The surface that the binder covers is a markedly acidic face of glutaredoxin from Actinomycetes, where helical residues, strand residues and loops lie close together. The binder is a nanobody, a single antibody domain that reaches its target mainly through three loops, CDR1, CDR2 and CDR3. All the structures and binding outcomes here are computed from modelled complexes, not measured.

Target, glutaredoxin: MHEVTVMTREGCHACADAISDVRRICAELGVSWSEQDVDADPELRAEYGDRIPVFLIDGVEHGYWKIEEDRFRRALAR
Starting nanobody, the first reference: QVQLQESGGGLVQAGGSLRLSCAASGRTDSIYSLGWFRQAPGKEREFVATIIWRFGITYYTDSVKGRFTISRDNAKNTVYLQMNSLKPDDTAVYYCAAALDRRLPVRELETYNYWGQGTQVTVSS

Here is the predicted structure of the unmutated complex.
């Protein structure tokens, strides 16, 4: 079973679209997911803040900006 | 080299709580994630929870979500596992484990390079 983390920031329009995709796909697959505000921690802001939204699967960076649905589903099926 | 020392195990009645600690020493600046696995008698070692050391991001196995909380104290190089609403099925030896490679998935046993000696948790009905 996998777990998805989405690195986001308040007021990020691209994050809203990406979160909508993550929520839908994870619900269909029974996969847990959560949001992480990069501005809550200086280390997160330094690592991810310039390229949000960023998607992690089990702590490993999968991609950023947009969900490519087929690729995302294949990663979660592994 | 990283050394891990668990503590806080013991005997508790079902519904009770325990808090496990894992103190890391040695080259702790190389740790990517620090977490907990457990092994019940006759079963394989299984993932429980981990925390990405630098970022504080946490991951849990489904059976402990809402009951267990992992946290860190960076000043002490220590992670904690607060275990609430304990069940007999939680009985196991709990191992602290450290992973160094951020490119490897944090739920997999093979991701973890360093292990503690384990602490026994026994939950009686």
């Amino acid at each position: 079973m996998h777990e998805v983390t989405v690195m986001t920031r308040e007021g990020c329009h691209a994050c809203a679209d990406a979160i909508s995709d993550v929520r839908r796909i994870c619900a269909e697959l029974g996969v847990s997911w959560s949001e992480q505000d990069v501005d809550a921690d200086p280390e997160l802001r330094a690592e991810y803040g310039d390229r949000i939204p960023v998607f992690l699967i089990d702590g490993v960076e999968h991609g950023y900006w947009k969900i490519e649905e087929d690729r995302f589903r294949r990663a979660l099926a592994r | 080299q990283v050394q891990l020392q668990e503590s806080g195990g013991g005997l508790v009645q079902a519904g009770g709580s325990l808090r496990l600690s894992c103190a890391a020493s040695g080259r702790t600046d190389s740790i990517y994630s620090l977490g907990w696995f457990r092994q019940a008698p006759g079963k394989e070692r299984e993932f429980v929870a981990t925390i990405i050391w630098r970022f504080g991001i946490t991951y849990y196995t489904d059976s402990v979500k809402g009951r267990f909380t992992i946290s860190r104290d960076n000043a002490k190089n220590t992670v904690y596992l607060q275990m609430n609403s304990l069940k007999p099925d939680d009985t196991a030896v709990y191992y602290c484990a450290a992973a160094l490679d951020r490119r490897l998935p944090v739920r997999e046993l093979e991701t973890y390079n360093y292990w503690g000696q384990g602490t026994q948790v026994t939950v009686s009905s």

Binder residues are numbered sequentially along the chain shown, not by an antibody scheme.

On the target, the helical residues Glu43, Leu44, Glu47 and Tyr48 offer acid beside greasy surface. Met7 and Gln36 lie on strands, and Glu3, Asp58 and Gly59 lie in loops. In the starting model, the binder's CDR2 residues Arg54, Phe55, Ile57 and Tyr59 span much of this face, while Arg102, Pro105, Val106 and Arg107 of CDR3 contact its acids and loops. Each variant below is compared with the reference, the best design so far.

What happens if CDR2 Tyr59 becomes aspartate and CDR3 Arg102 becomes histidine (Tyr59Asp, Arg102His)?

Prediction: the modelled interface deteriorates badly, and the reference stays. Tyr59 had packed on target Glu3, Asp58 and Gly59 and hydrogen-bonded to Thr5 and the Gly59 backbone; Arg102 had a salt bridge with Glu47. The variant settles into no reliable pose. Placing a negative charge near target acids probably hurts, but the two effects cannot be separated.

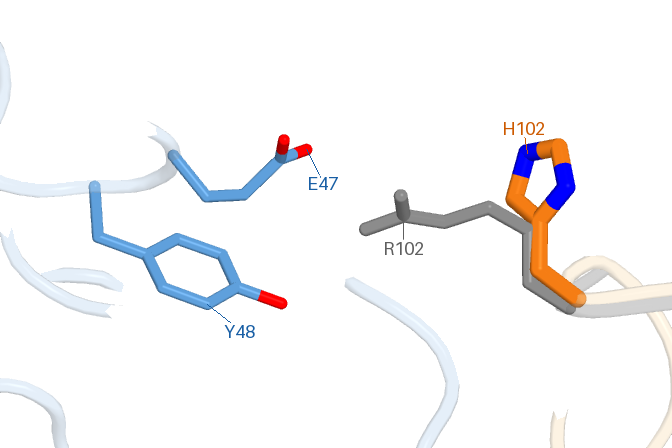
Arg102His laid onto the earlier design's pose, near target Glu47 and Tyr48, with the old side chain gray, the new one orange and target residues blue. The close-ups each come from a single predicted structure, whose polar contacts are dashed; the text follows the consensus of the predictions, so the two can differ.

Could CDR3 do without both Arg102 and Pro105, using proline and asparagine instead (Arg102Pro, Pro105Asn)?

Prediction: predicted affinity falls steeply, so the reference is unchanged. Arg102 had bridged to target Glu47, and Pro105 had packed on Val60. No trustworthy placement emerges for the variant. Proline cannot replace arginine's charge, a likely part of the problem, though the pair leaves each share unknown.

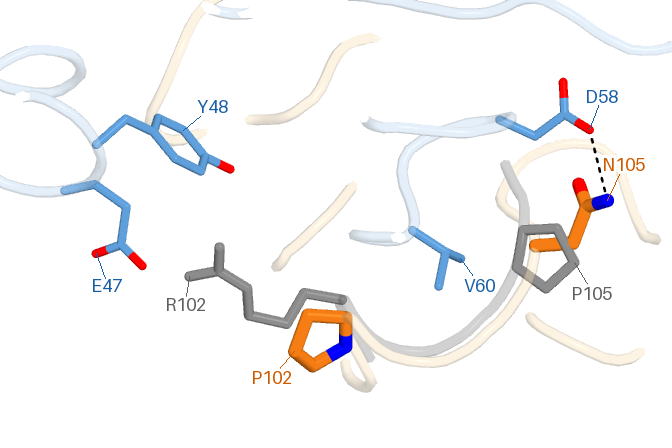
Arg102Pro and Pro105Asn, with target Glu47, Tyr48, Asp58 and Val60.

How does the reference respond when Tyr59 becomes asparagine and CDR3 Leu104 becomes threonine (Tyr59Asn, Leu104Thr)?

Prediction: a large loss in modelled binding, and neither substitution is kept. Tyr59 had combined packing on Glu3, Asp58 and Gly59 with its hydrogen bonds, whereas Leu104 only grazed Asp58 and Val60. The model finds no dependable arrangement. Asparagine is polar but lacks tyrosine's broad ring, which may matter here; the contribution of Leu104Thr stays open.

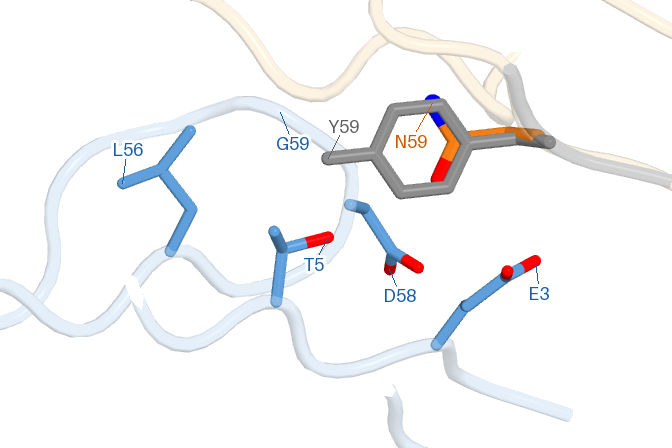
Tyr59Asn, with target Glu3, Thr5, Leu56, Asp58 and Gly59.

Can aromatic rings stand in for two arginines, Arg54 in CDR2 and Arg102 in CDR3 (Arg54His, Arg102Tyr)?

Prediction: the modelled interface deteriorates severely, leaving the reference in place. Arg54 had packed on target Glu43 and formed salt bridges with Glu43 and Glu47, the latter also bridged by Arg102. The variant has no pose to rely on. Weakening the positive charge opposite these acids is a plausible cause, shared in unknown proportion.

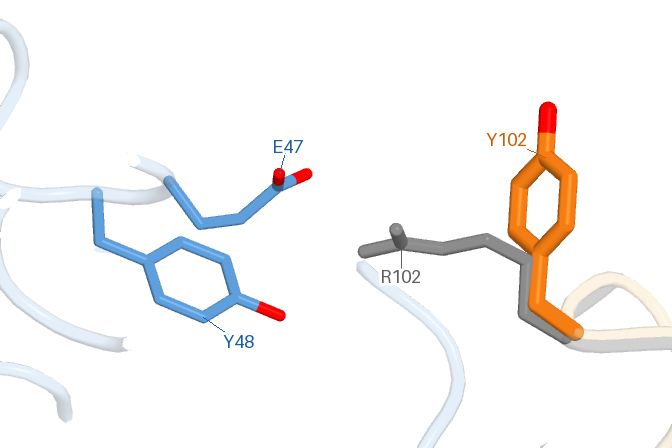
Arg102Tyr laid onto the earlier design's pose, near target Glu47 and Tyr48.

And if Arg54 alone is changed, to tyrosine (Arg54Tyr)?

Prediction: predicted affinity again drops heavily, and arginine remains in the reference. With a single substitution, the loss can be assigned to this position. Arg54 had packed on Glu43 and bridged to Glu43 and Glu47; with Tyr54, the modelled complex is no longer well defined. Tyrosine has size and a ring but no positive charge, which probably explains the drop.

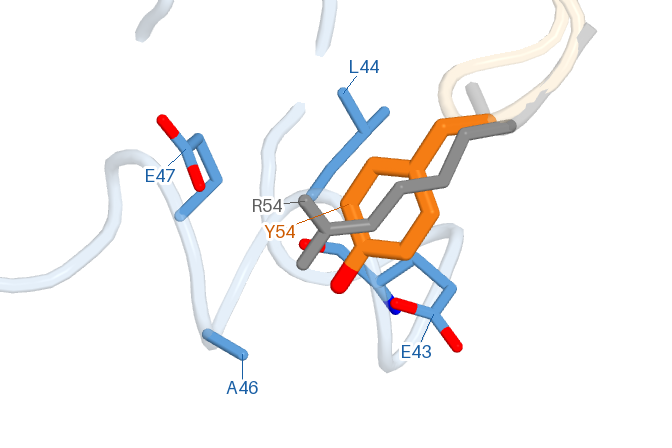
Arg54Tyr laid onto the earlier design's pose, with target Glu43, Leu44, Ala46 and Glu47.

What if Tyr59 is cut back to glycine while CDR3 Arg107 becomes lysine (Tyr59Gly, Arg107Lys)?

Prediction: modelled binding is far weaker, so the reference carries on as before. Glycine removes the side chain that had packed on Glu3, Asp58 and Gly59. Arg107 had bridged to Glu3 and Asp58, packed on Asp58 and hydrogen-bonded to the Met1 backbone. No convincing pose remains. Losing the whole tyrosine side chain is a likely contributor, since lysine at least keeps the charge, but the pair does not prove it.

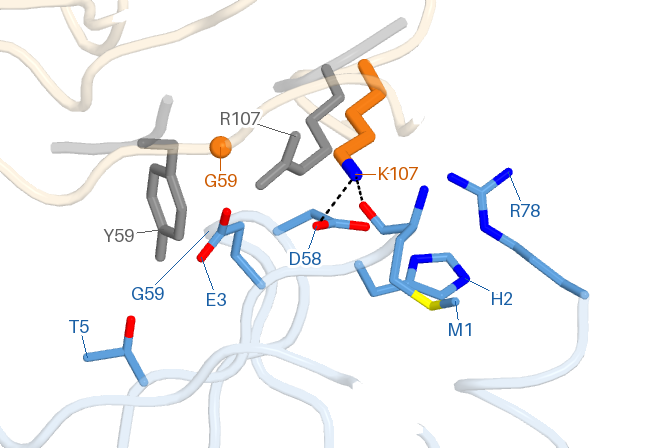
Tyr59Gly and Arg107Lys, with target Met1, Glu3, Thr5, Asp58 and Gly59 among the residues drawn.

Next, CDR1 Tyr32 becomes asparagine and CDR2 Ile57 becomes leucine (Tyr32Asn, Ile57Leu). Better or worse?

Prediction: the modelled interface improves, and both substitutions enter the reference. Tyr32 had hydrogen-bonded to the Gly59 backbone, while Asn32 has no lasting target contact. Ile57 had packed on Met7 and Leu44; Leu57 packs on Gln36 instead. These contacts do not clearly explain the gain, nor show which substitution brings it.

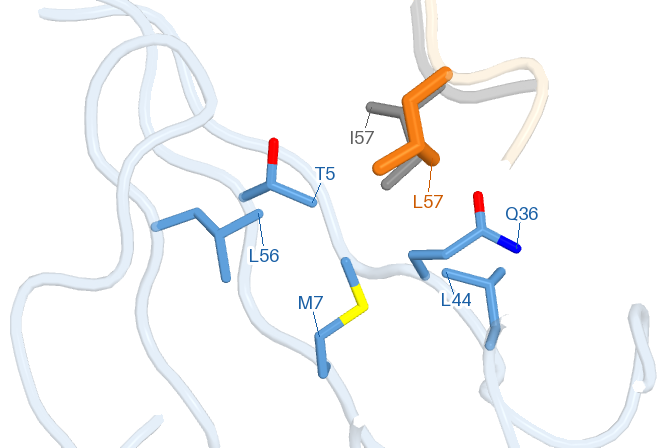
Ile57Leu, with target Thr5, Met7, Gln36, Leu44 and Leu56.

In this new reference, what do Leu34Met in CDR1 and Phe55Leu in CDR2 do?

Prediction: predicted affinity falls, though the pose survives, and the reference keeps Leu34 and Phe55. Residue 34 has no steady target contact before or after. Residue 55 packs on Glu43, Leu44, Glu47 and Tyr48 in both designs. Leucine is smaller and lacks an aromatic ring, so it may fill this surface less well, but Leu34Met could also play a part.

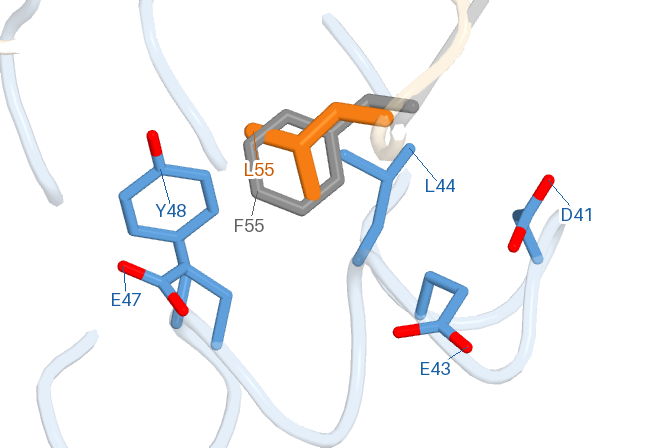
Phe55Leu, with target Asp41, Glu43, Leu44, Glu47 and Tyr48.

Suppose the neighbours Arg54 and Phe55 change together, to asparagine and tyrosine (Arg54Asn, Phe55Tyr)?

Prediction: the modelled interface deteriorates greatly, and the reference is retained. Arg54 had held Glu43 and Glu47 through salt bridges, and Phe55 had packed across the neighbouring helical residues. The variant's placement is unreliable. Uncharged asparagine cannot restore those bridges, a probable cause; whether Tyr55 also does harm is untested by itself.

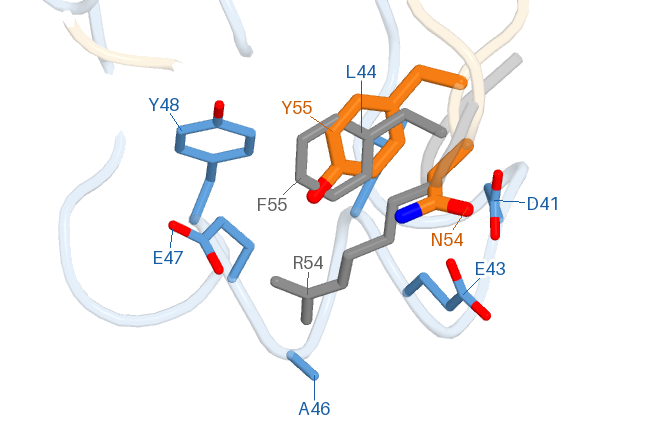
Arg54Asn and Phe55Tyr, with target Glu43, Leu44, Ala46, Glu47 and Tyr48 among the residues drawn.

What remains if Phe55 becomes glycine and CDR3 Arg103 becomes leucine (Phe55Gly, Arg103Leu)?

Prediction: modelled binding weakens, and the reference is not replaced. Phe55 had packed on Glu43, Leu44, Glu47 and Tyr48; Gly55 contributes only a backbone hydrogen bond to Glu43. Nearby, Arg54 loses its salt bridge with Glu43. Residue 103 makes only slight contact with Val60 either way. Losing the large ring is the likelier reason, without being isolated.

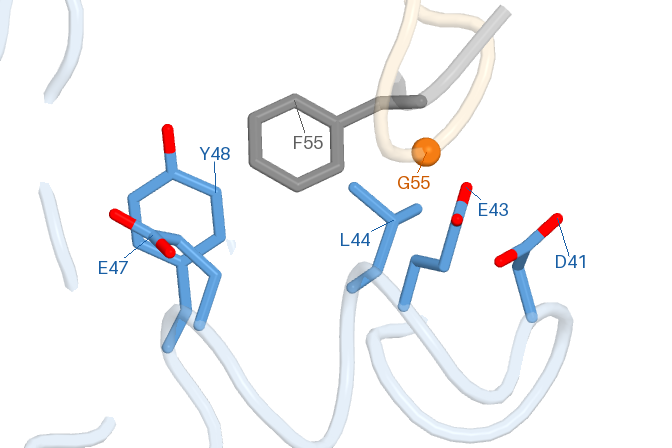
Phe55Gly, with target Asp41, Glu43, Leu44, Glu47 and Tyr48.

Does CDR3 tolerate tyrosine at Arg102 together with valine at Leu104 (Arg102Tyr, Leu104Val)?

Prediction: predicted affinity collapses, and the reference stands. Arg102 had bridged to target Glu47; Leu104 had only brushed Val60. The model cannot place the variant with confidence. Tyrosine's lack of positive charge probably matters, though the small change at Leu104 comes along with it.

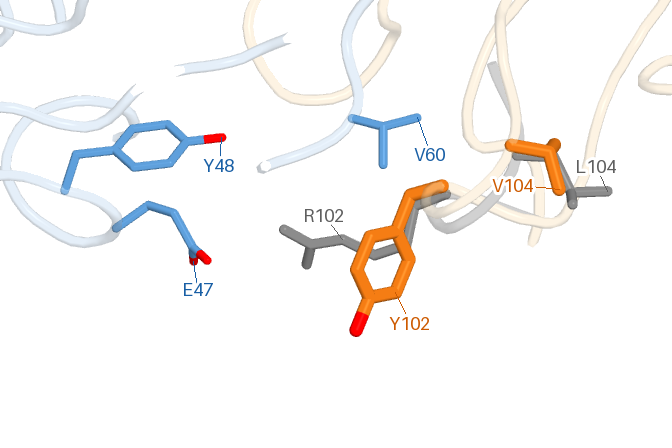
Arg102Tyr and Leu104Val, with target Glu47, Tyr48 and Val60.

Leu57, now in the reference, can also be tested alone: what if it becomes tyrosine (Leu57Tyr)?

Prediction: the modelled interface is much worse, and Leu57 stays. Here the loss belongs to one substitution. Leu57 had packed on Gln36, and its replacement yields no settled pose. Tyrosine is bulkier and more polar than leucine, so it may not fit this small greasy site.

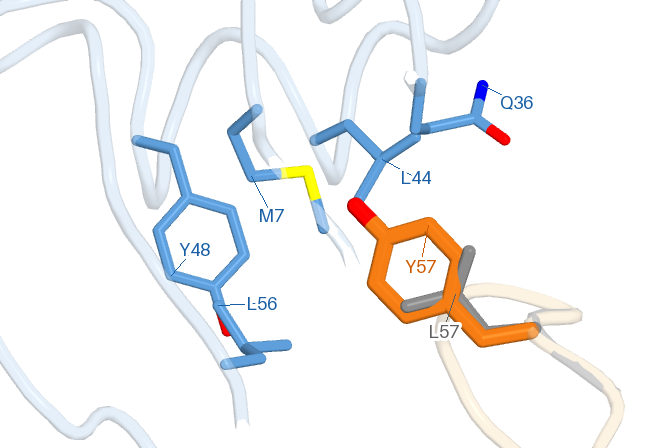
Leu57Tyr laid onto the earlier design's pose, with target Met7, Gln36, Leu44, Tyr48 and Leu56.

Can a new tyrosine at CDR3 position 105 make up for losing the one at 59 (Tyr59Asn, Pro105Tyr)?

Prediction: no, modelled binding falls by a wide margin, and the reference is kept. Tyr59 had packed on Glu3, Asp58 and Gly59 and hydrogen-bonded to Thr5 and the Gly59 backbone. Pro105 had made only light contact with Asp58 and Val60. The complex loses its credible pose. Asparagine's smaller size may again be costly, but Tyr105 may also disturb CDR3.

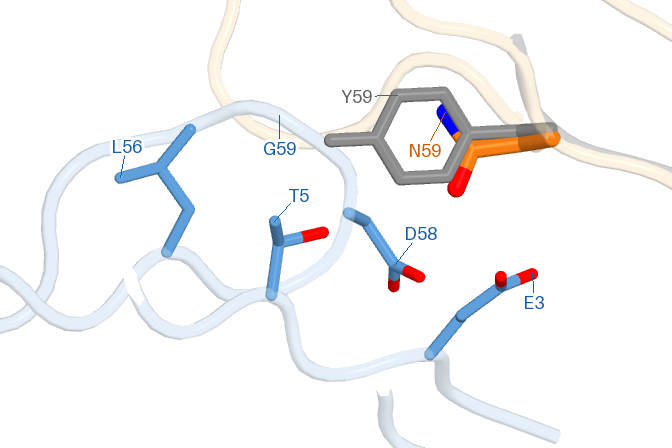
Tyr59Asn laid onto the earlier design's pose, with target Glu3, Thr5, Leu56, Asp58 and Gly59.

What does a positive charge do at CDR3 position 104 (Leu104Lys)?

Prediction: predicted affinity rises, and Lys104 joins the reference. The contacts hardly account for it: leucine and lysine alike make only marginal contact with target Val60. A positive charge may suit the acidic surface in general, but no specific salt bridge appears.

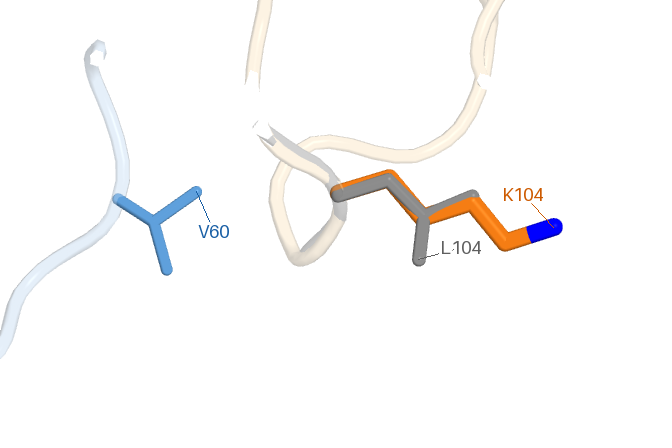
Leu104Lys, with target Val60.

Now CDR3 trades Arg107 for phenylalanine and Glu108 for aspartate (Arg107Phe, Glu108Asp). Does losing the arginine cost binding?

Prediction: quite the reverse, the modelled interface improves greatly, and both substitutions are carried forward. Arg107 had bridged to Glu3 and Asp58 and hydrogen-bonded to the Met1 backbone. Phe107 gives these up but packs on Met1, His2, Glu3 and Asp58. Pro105 now packs on Asp58, while Tyr59 loses its hydrogen bonds and its packing on Asp58. Residue 108 has no steady target contact in either design. The broad aromatic packing may outweigh the lost polar contacts, though the substitutions are not separated.

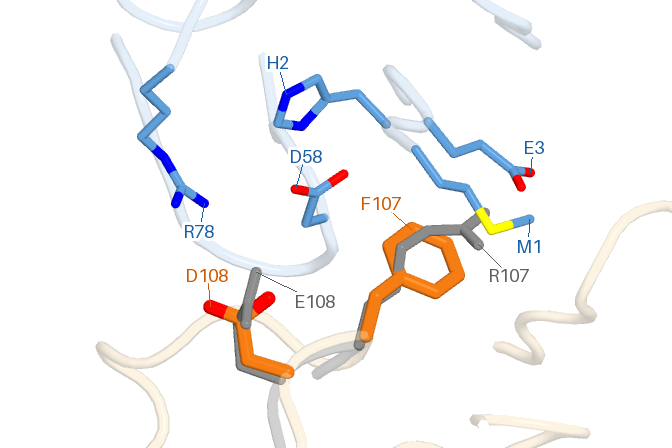
Arg107Phe and Glu108Asp, with target Met1, His2, Glu3 and Asp58 among the residues drawn.

With Tyr59 making fewer contacts, can it become aspartate while Pro105 becomes methionine (Tyr59Asp, Pro105Met)?

Prediction: predicted affinity plunges, and the reference holds. Tyr59 still packed on Glu3 and Gly59, and Pro105 on Asp58. The variant reaches no firm pose. Aspartate brings negative charge close to Glu3, a likely penalty, while the effect of Met105 remains unresolved.

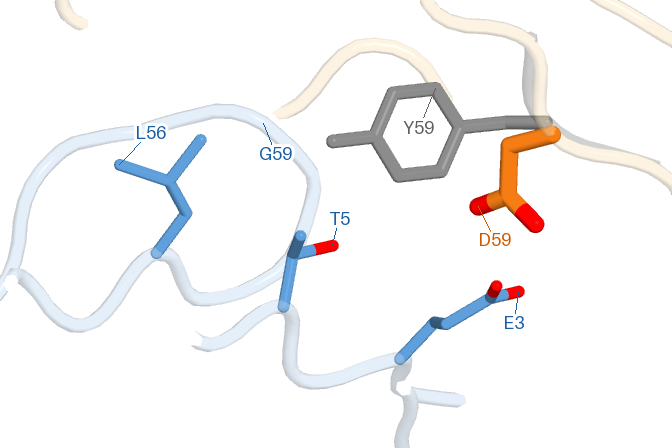
Tyr59Asp laid onto the earlier design's pose, with target Glu3, Thr5, Leu56 and Gly59.

The overall best is therefore the reference carrying Tyr32Asn, Ile57Leu, Leu104Lys, Arg107Phe and Glu108Asp. Its modelled interface is confident, and its predicted affinity is far above that of the starting nanobody.

Final nanobody: QVQLQESGGGLVQAGGSLRLSCAASGRTDSINSLGWFRQAPGKEREFVATIIWRFGLTYYTDSVKGRFTISRDNAKNTVYLQMNSLKPDDTAVYYCAAALDRRKPVFDLETYNYWGQGTQVTVSS

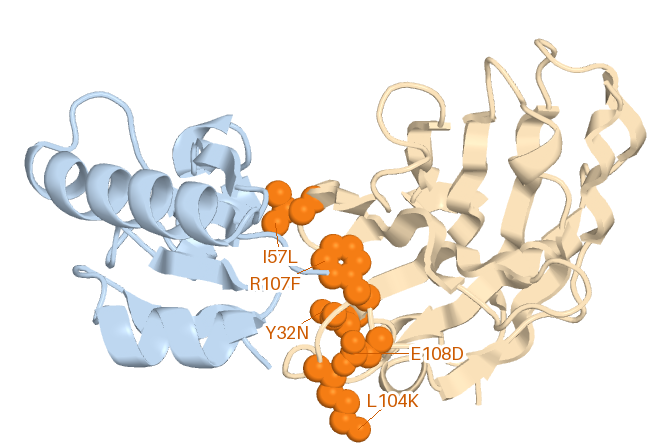
The whole final complex, with the target pale blue, the binder pale orange and the side chains that differ from the start shown as orange spheres.

What does this target want from a binder? The predictions favor positive charge opposite its helical acids. Arg54 is the clearest case: it faces Glu43 and Glu47, and tyrosine alone in its place is predicted to be very costly. Arg102, facing Glu47, looks similar, but histidine, proline and tyrosine were each tried there only alongside other substitutions.

Between these charges, the predictions favor a large aromatic residue at 55, where phenylalanine outperforms the variants with leucine, glycine or tyrosine, each tested in company. At 57 they favor a compact aliphatic residue: leucine is in the best design, and tyrosine alone fails badly.

Near the target's loops, tyrosine at 59 appears valuable for its packing, since the best design keeps it without its earlier hydrogen bonds. Aspartate, asparagine and glycine all accompany heavy predicted losses, never in isolation. Phenylalanine at 107 belongs to a greatly improved pair, so a salt bridge there is not indispensable. Proline at 105 is the prudent choice, as every variant replacing it fares much worse, though always with a second substitution. Lysine at 104 helps by itself, for reasons the contacts leave unclear.

What to avoid, then, is removing positive charge beside Glu43 and Glu47, adding negative charge near Glu3, or trimming the aromatic residues that cover this surface.